Biochemist: The target is a hotdog fold thioesterase from Bacteroidota: METLGVQFIERGKDFLLACMPIHSGVYQPMGCLHGGATVALAESTGSMLSLLYINRDNQCAMGLEISANHIRSKKEGTLFAKAEMLYNGKRTHVIQINIHDENKLLISFCKMTNIIYLKYPTH

The starting nanobody, numbered sequentially, is: QVQLQESGGGLVQSGGSLRLSCAASRNISRLVYMGWYRQAPGNQRELVASILKGGATFYVDSVKGRFTISRDIAENTVYLQMNSLNPEDTAVYYCKGVQIIRGQKVVYWGKGTQVTVSS

Here is the predicted structure of the unmutated complex.
Amino acid sequence: METLGVQFIERGKDFLLACMPIHSGVYQPMGCLHGGATVALAESTGSMLSLLYINRDNQCAMGLEISANHIRSKKEGTLFAKAEMLYNGKRTHVIQINIHDENKLLISFCKMTNIIYLKYPTH
Amino acid sequence: QVQLQESGGGLVQSGGSLRLSCAASRNISRLVYMGWYRQAPGNQRELVASILKGGATFYVDSVKGRFTISRDIAENTVYLQMNSLNPEDTAVYYCKGVQIIRGQKVVYWGKGTQVTVSS
């Protein structure tokens, strides 16, 4: 995600906000936003939110599923992803990720499921 | 580099109002995000309200309807209007700005302004 320029800019009680500038590496020919880049932003933000909730000394989070509905395209400016924890289970996180522009106009609606497991078996 | 300076804090009685200002040394239209945060003694710094480059705002539940974030691009200033204050709003209030330069996040913080709400 470093190539796409994803940056985490804010953490609240139950959410994480990231941004990604729209540049040549993230759009299709004709200057429209690439759907894959939008999903990558969503996945990066949702995965990071899970990591903030687990004990990273002995737990891992792995993406089980991500779904996306691309509502609008955008040619320039900055995308924001707001990941919100919908379900904070012992073995599963369900996360909503809304991707929007600077004006909070919805670009994509995403949902991610992460599996939480032990890094290595302990006694 | 952007310098942020908060002002407008002080002592106010419960139910009162204050308006905080965050003056920036550079054009705030370059910032993708600006926010107000607060930190009470013994607590972590927490988000209060934020405003995106395009003007969209966000408020935490505890301040919705009482606080209003706004900005004046010509004056390079972000404001926090705080109404119906209660003692739980007592904290140091900080202004944060975020800029993306060549794909890198640069975070600016002000030094803070004290708000004290007496019962």
């Amino acid at each position: 995600m470093e190539t796409l320029g994803v940056q985490f800019i804010e953490r609240g009680k139950d959410f994480l906000l990231a941004c990604m500038p729209i540049h040549s590496g993230v759009y299709q020919p004709m200057g429209c936003l690439h759907g894959g880049a939008t999903v990558a932003l969503a996945e990066s933000t949702g995965s990071m939110l899970s990591l903030l909730y687990i004990n990273r000394d002995n737990q891992c989070a792995m993406g089980l599923e991500i779904s996306a509905n691309h509502i609008r395209s955008k040619k320039e400016g900055t995308l924001f992803a707001k990941a919100e924890m919908l379900y904070n289970g012992k073995r599963t996180h369900v996360i909503q990720i809304n991707i929007h522009d600077e004006n909070k106009l919805l670009i994509s609606f995403c949902k991610m499921t992460n599996i939480i497991y032990l890094k290595y078996p302990t006694h | 580099q952007v310098q942020l300076q908060e002002s407008g804090g002080g002592l106010v009685q419960s139910g009162g109002s204050l308006r905080l200002s965050c003056a920036a040394s550079r054009n705030i239209s370059r910032l993708v995000y600006m926010g107000w945060y607060r930190q009470a003694p013994g607590n972590q710094r927490e988000l209060v309200a934020s405003i995106l480059k395009g003007g969209a705002t966000f408020y935490v539940d505890s301040v919705k309807g009482r606080f209003t974030i706004s900005r004046d691009i010509a004056e390079n200033t972000v404001y926090l209007q705080m109404n119906s204050l209660n003692p739980e709003d007592t904290a140091v209030y900080y202004c944060k700005g975020v800029q993306i330069i060549r794909g890198q996040k640069v975070v600016y913080w002000g030094k803070g302004t004290q708000v004290t709400v007496s019962s």

Structural biologist: All structures and effects here are computed, not measured, and real binding may differ.

Biochemist: In the first round, is binding lost with A56Q?

Structural biologist: Yes, predicted binding declines. A56, in the binder's CDR2, rests against target N103 and K104. The glutamine variant has no reliable pose, so the cause is unclear.

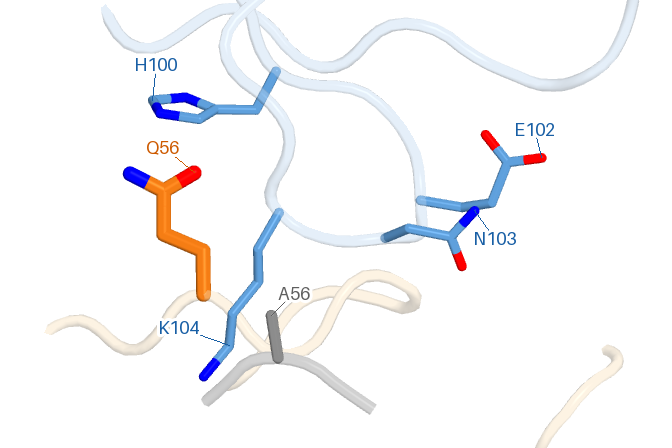
A56Q, with the old side chain gray, the new one orange, and target H100, E102, N103 and K104 blue. Throughout, dashed lines are the polar contacts of just the one model drawn; a bond that most other predictions lack is treated as absent in the text.

Biochemist: Does G54D improve binding, or is it a liability?

Structural biologist: It's predicted to be a severe liability. G54 in CDR2 only grazes target E102 and N103. The variant cannot be placed confidently, but aspartate's charge may be unwelcome beside the acidic E102.

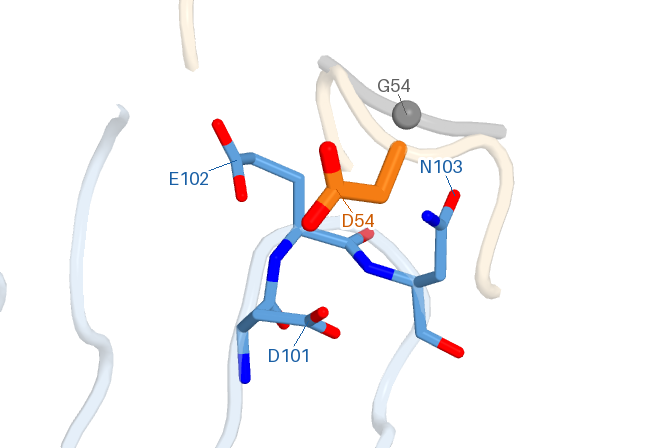
G54D laid onto the parent's pose, with target D101, E102 and N103.

Biochemist: How should L52T rank against the parent?

Structural biologist: Below it in predicted binding. L52 in CDR2 lies against target F80 and E102. The new pose is uncertain, though a shorter, more polar side chain may cover the aromatic ring less well.

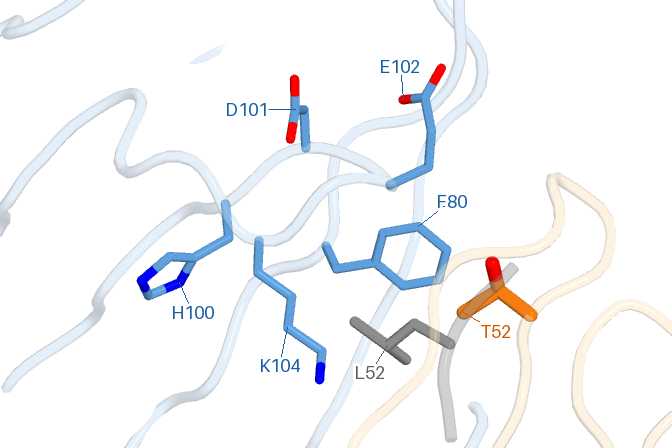
L52T with target F80, H100, D101, E102 and K104.

Biochemist: Does G54N+V98I weaken binding?

Structural biologist: Yes, it's expected to. In the parent, G54 skims the target's E102 loop and V98 in CDR3 touches target I9. With two mutations and no dependable pose, neither can be singled out.

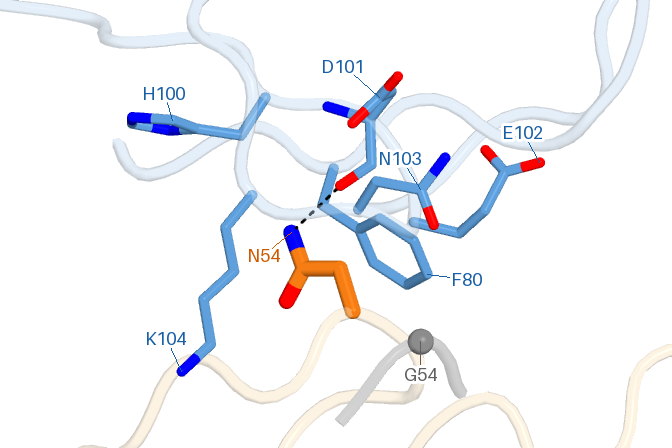
G54N with target F80 and H100 through K104.

Biochemist: Can V98W out-bind the parent?

Structural biologist: No, it's predicted to fall far short. No convincing pose emerges, and tryptophan may simply be too bulky for the space valine fills against target I9.

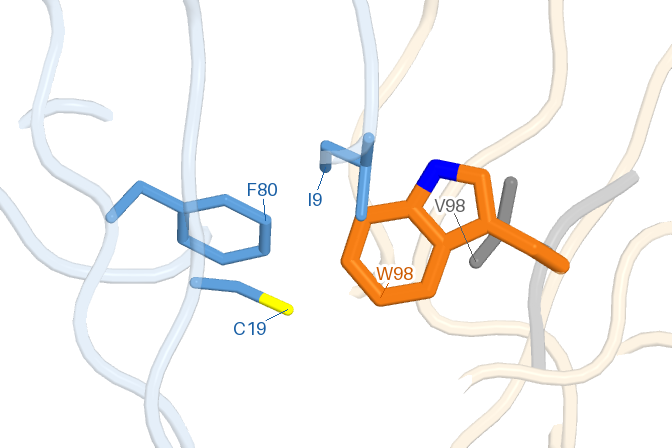
V98W laid onto the parent's pose, with target I9, C19 and F80.

Biochemist: Is binding lost with L52I+A56S?

Structural biologist: Yes, modelled binding declines. Isoleucine moves the branch point of the side chain facing target F80, and serine adds a hydroxyl where alanine meets target N103 and K104. Their new contacts are uncertain, and the starting design remains the parent.

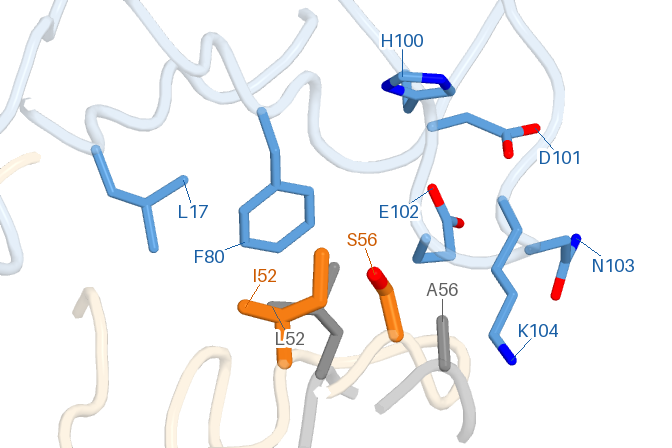
L52I+A56S with target L17, F80 and H100 through K104.

Biochemist: Does F58N+G103N improve binding, or is it a liability?

Structural biologist: It improves predicted binding and becomes the parent. In CDR2, position 58 trades contact with target F15 for a hydrogen bond to target E10. Binder S50 also bonds to E10, while framework Y37 lets go of it. In CDR3, position 103 keeps its backbone hydrogen bond to target Q7. The new partners may suit E10's carboxylate, but neither mutation can take sole credit.

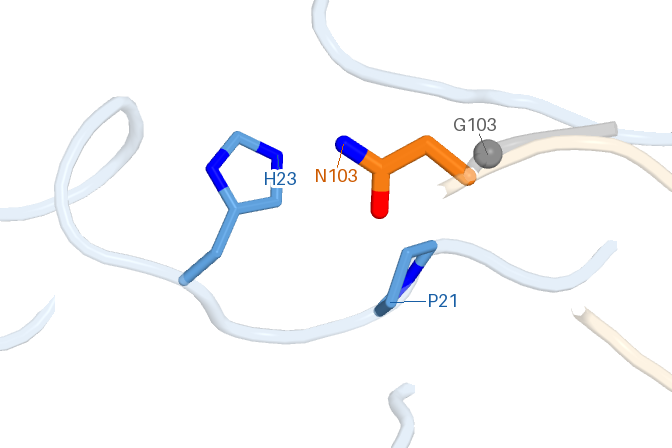
G103N with target P21 and H23.

Biochemist: Where should N58T rank against this parent?

Structural biologist: About level in predicted binding, so the parent stays. Threonine only brushes target E10 and F15, which suggests that asparagine's hydrogen bond is dispensable.

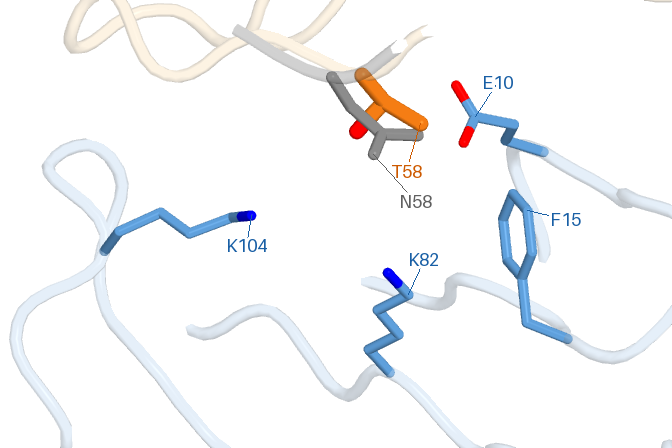
N58T with target E10, F15, K82 and K104.

Biochemist: Does N58V weaken binding?

Structural biologist: Yes, in the prediction it does. Valine loses the bond to target E10 and scarcely reaches target K104. Since the similarly shaped threonine is tolerated, a small side chain probably needs some polarity among these charged neighbours.

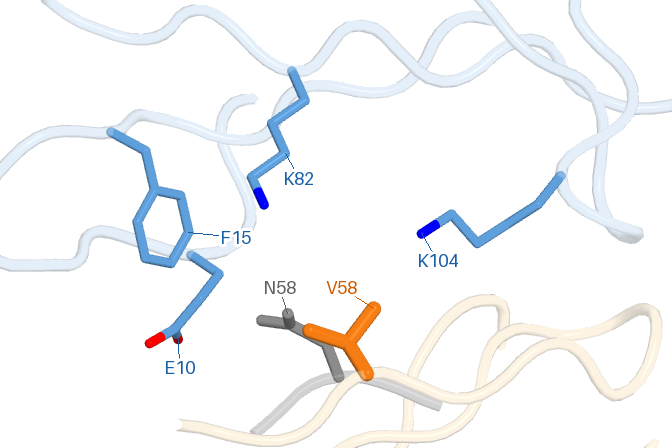
N58V with target E10, F15, K82 and K104.

Biochemist: Can S50A+L52H out-bind the parent?

Structural biologist: No, its computed binding falls far short. In CDR2, alanine removes the hydroxyl that bonds to target E10, and histidine replaces the leucine against target F80 with a polar ring. Either could hurt, and there is no trustworthy pose to help decide.

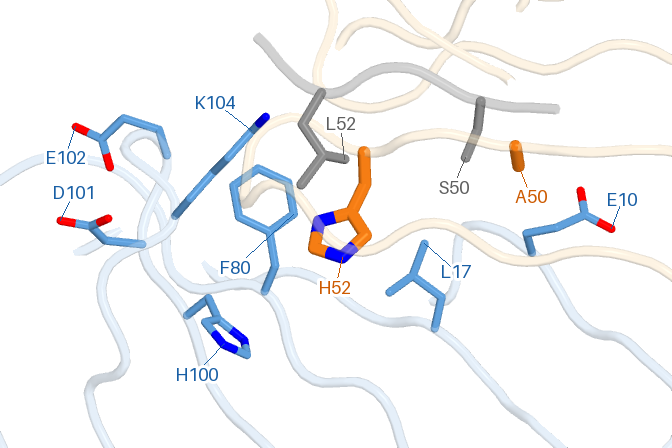
S50A+L52H with target E10, L17, F80, H100, D101, E102 and K104.

Biochemist: Is binding lost with L52V?

Structural biologist: Yes, it's expected to decline. Valine keeps target F80 and gains L17 but loses E102. Binder S50 and N58 give up their bonds to target E10, with Y37 stepping in and N58 turning to target K82. Leucine's longer reach may seat CDR2 better.

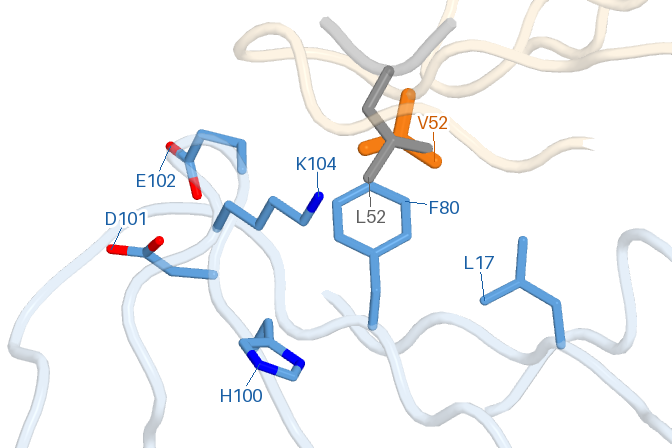
L52V with target L17, F80, H100, D101, E102 and K104.

Biochemist: Is Y33F+G54Y an improvement or a liability?

Structural biologist: Neither; it's predicted to be neutral, and the parent stays. In CDR1, F33 still lies against target I9, E10 and L17 but lacks the hydrogen bond to E10. Y54 exchanges glycine's backbone bond to target E102 for contact with target F80, H100, E102 and K104. Gains and losses may cancel.

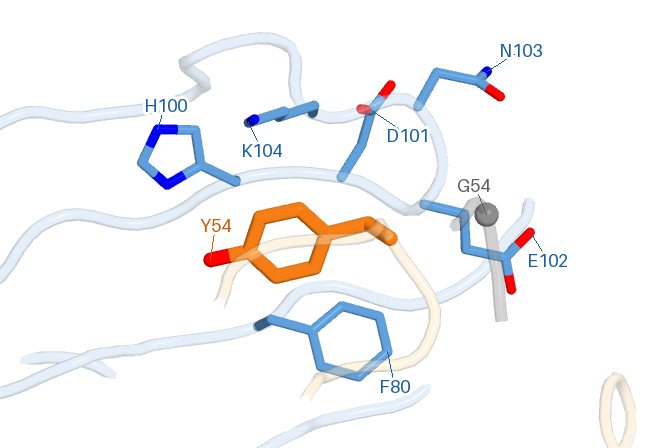
G54Y with target F80 and H100 through K104.

Biochemist: How should A56Q+Q104N rank against the parent?

Structural biologist: Above it in predicted binding, so both carry forward. The pose shifts, and Q56 leaves target N103 and K104 to lie against K82 and H100, hydrogen bonding to H100 and the F80 backbone. In CDR3, position 104 loses its faint contact with target Q7. Binder V32 and L52 gain contact with target I9 and L17 respectively, and Y37 replaces Y33 and S50 in bonding to target E10. A56Q alone hurts the starting design, so its effect may depend on the other mutations.

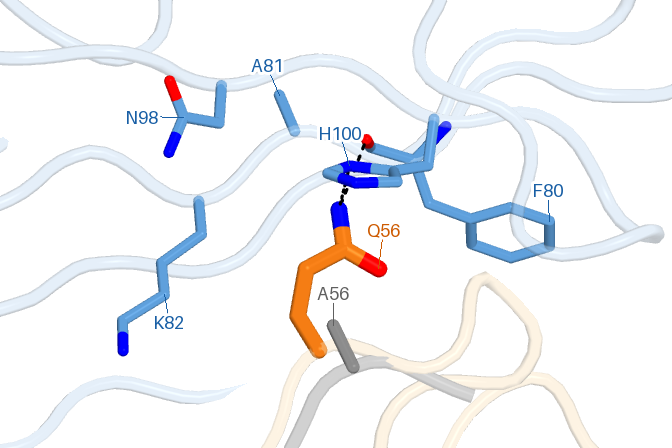
A56Q, with the old binder laid onto the new pose, beside target F80, A81, K82, N98 and H100.

Biochemist: Does V98I weaken binding?

Structural biologist: No, it's predicted to strengthen it, and it joins the parent. Isoleucine keeps target I9 and also reaches E10, so one extra carbon plausibly fills spare room. Elsewhere, the hydrogen bond to target H100 passes from binder Q56 to the G54 backbone, and Y37 loses its bond to target E10.

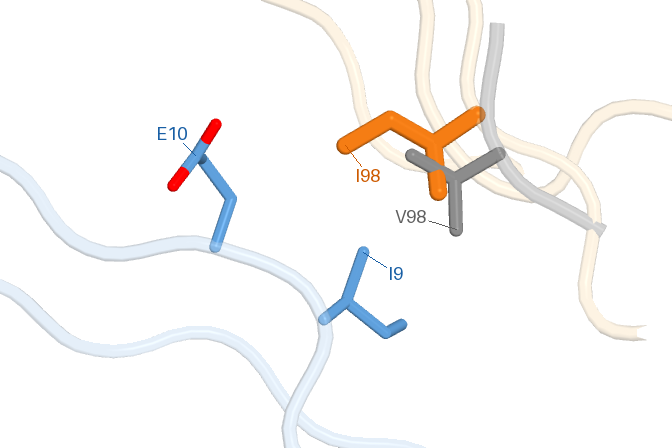
V98I with target I9 and E10.

Biochemist: Can G54N out-bind that parent?

Structural biologist: Yes, the prediction says it can. In place of glycine's backbone bond to target H100, asparagine nestles against target F80 and E102 and hydrogen bonds to the D101 backbone. Binder Y37 regains target E10, while Q56 gives up its bonds to the target backbone and swaps K82 for K104. A neutral amide seems to suit this acidic stretch. G54N+V98I hurts the starting design, so the benefit may rely on the shifted pose.

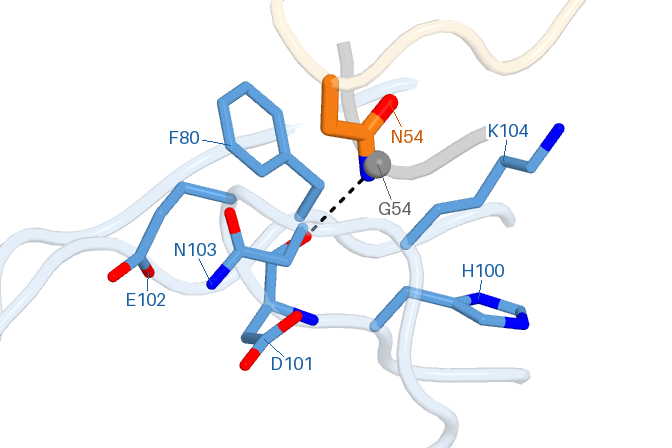
G54N with target F80 and H100 through K104.

Biochemist: Which design is best overall?

Structural biologist: The one carrying G54N+A56Q+F58N+V98I+G103N+Q104N, which has a confidently modelled interface and is predicted to bind far better than the start: QVQLQESGGGLVQSGGSLRLSCAASRNISRLVYMGWYRQAPGNQRELVASILKNGQTNYVDSVKGRFTISRDIAENTVYLQMNSLNPEDTAVYYCKGIQIIRNNKVVYWGKGTQVTVSS

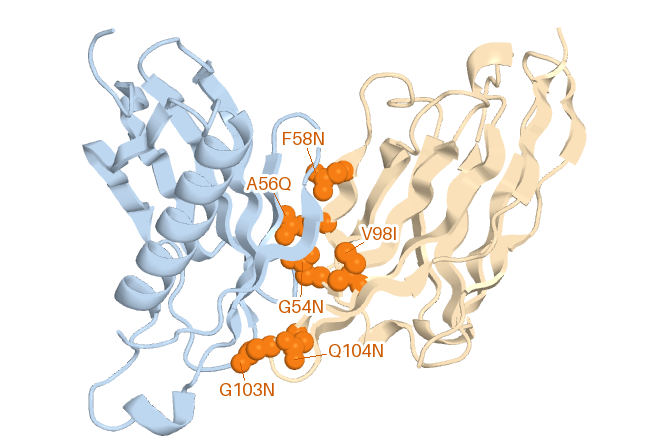
The final complex, with the target pale blue, the binder pale orange and side chains that differ from the start as orange spheres.

Biochemist: What does this target want from a binder?

Structural biologist: The predictions favor hydrophobic cover over the target's strand residues I9, L17 and F80, supplied by binder V32, Y33, L52 and I98. Around that patch they favor polar partners: binder Y37 and a K96 salt bridge for target E10, binder N58 for target K82, and the backbone of binder N103 for target Q7. In the final pose, neutral amides at binder 54 and 56 suit the target stretch from H100 to K104.

On the binder, they favor keeping leucine at 52 and avoiding aspartate at 54, valine at 58 and tryptophan at 98. They also favor revisiting modest mutations once the pose changes, because the same side chain can meet different neighbours.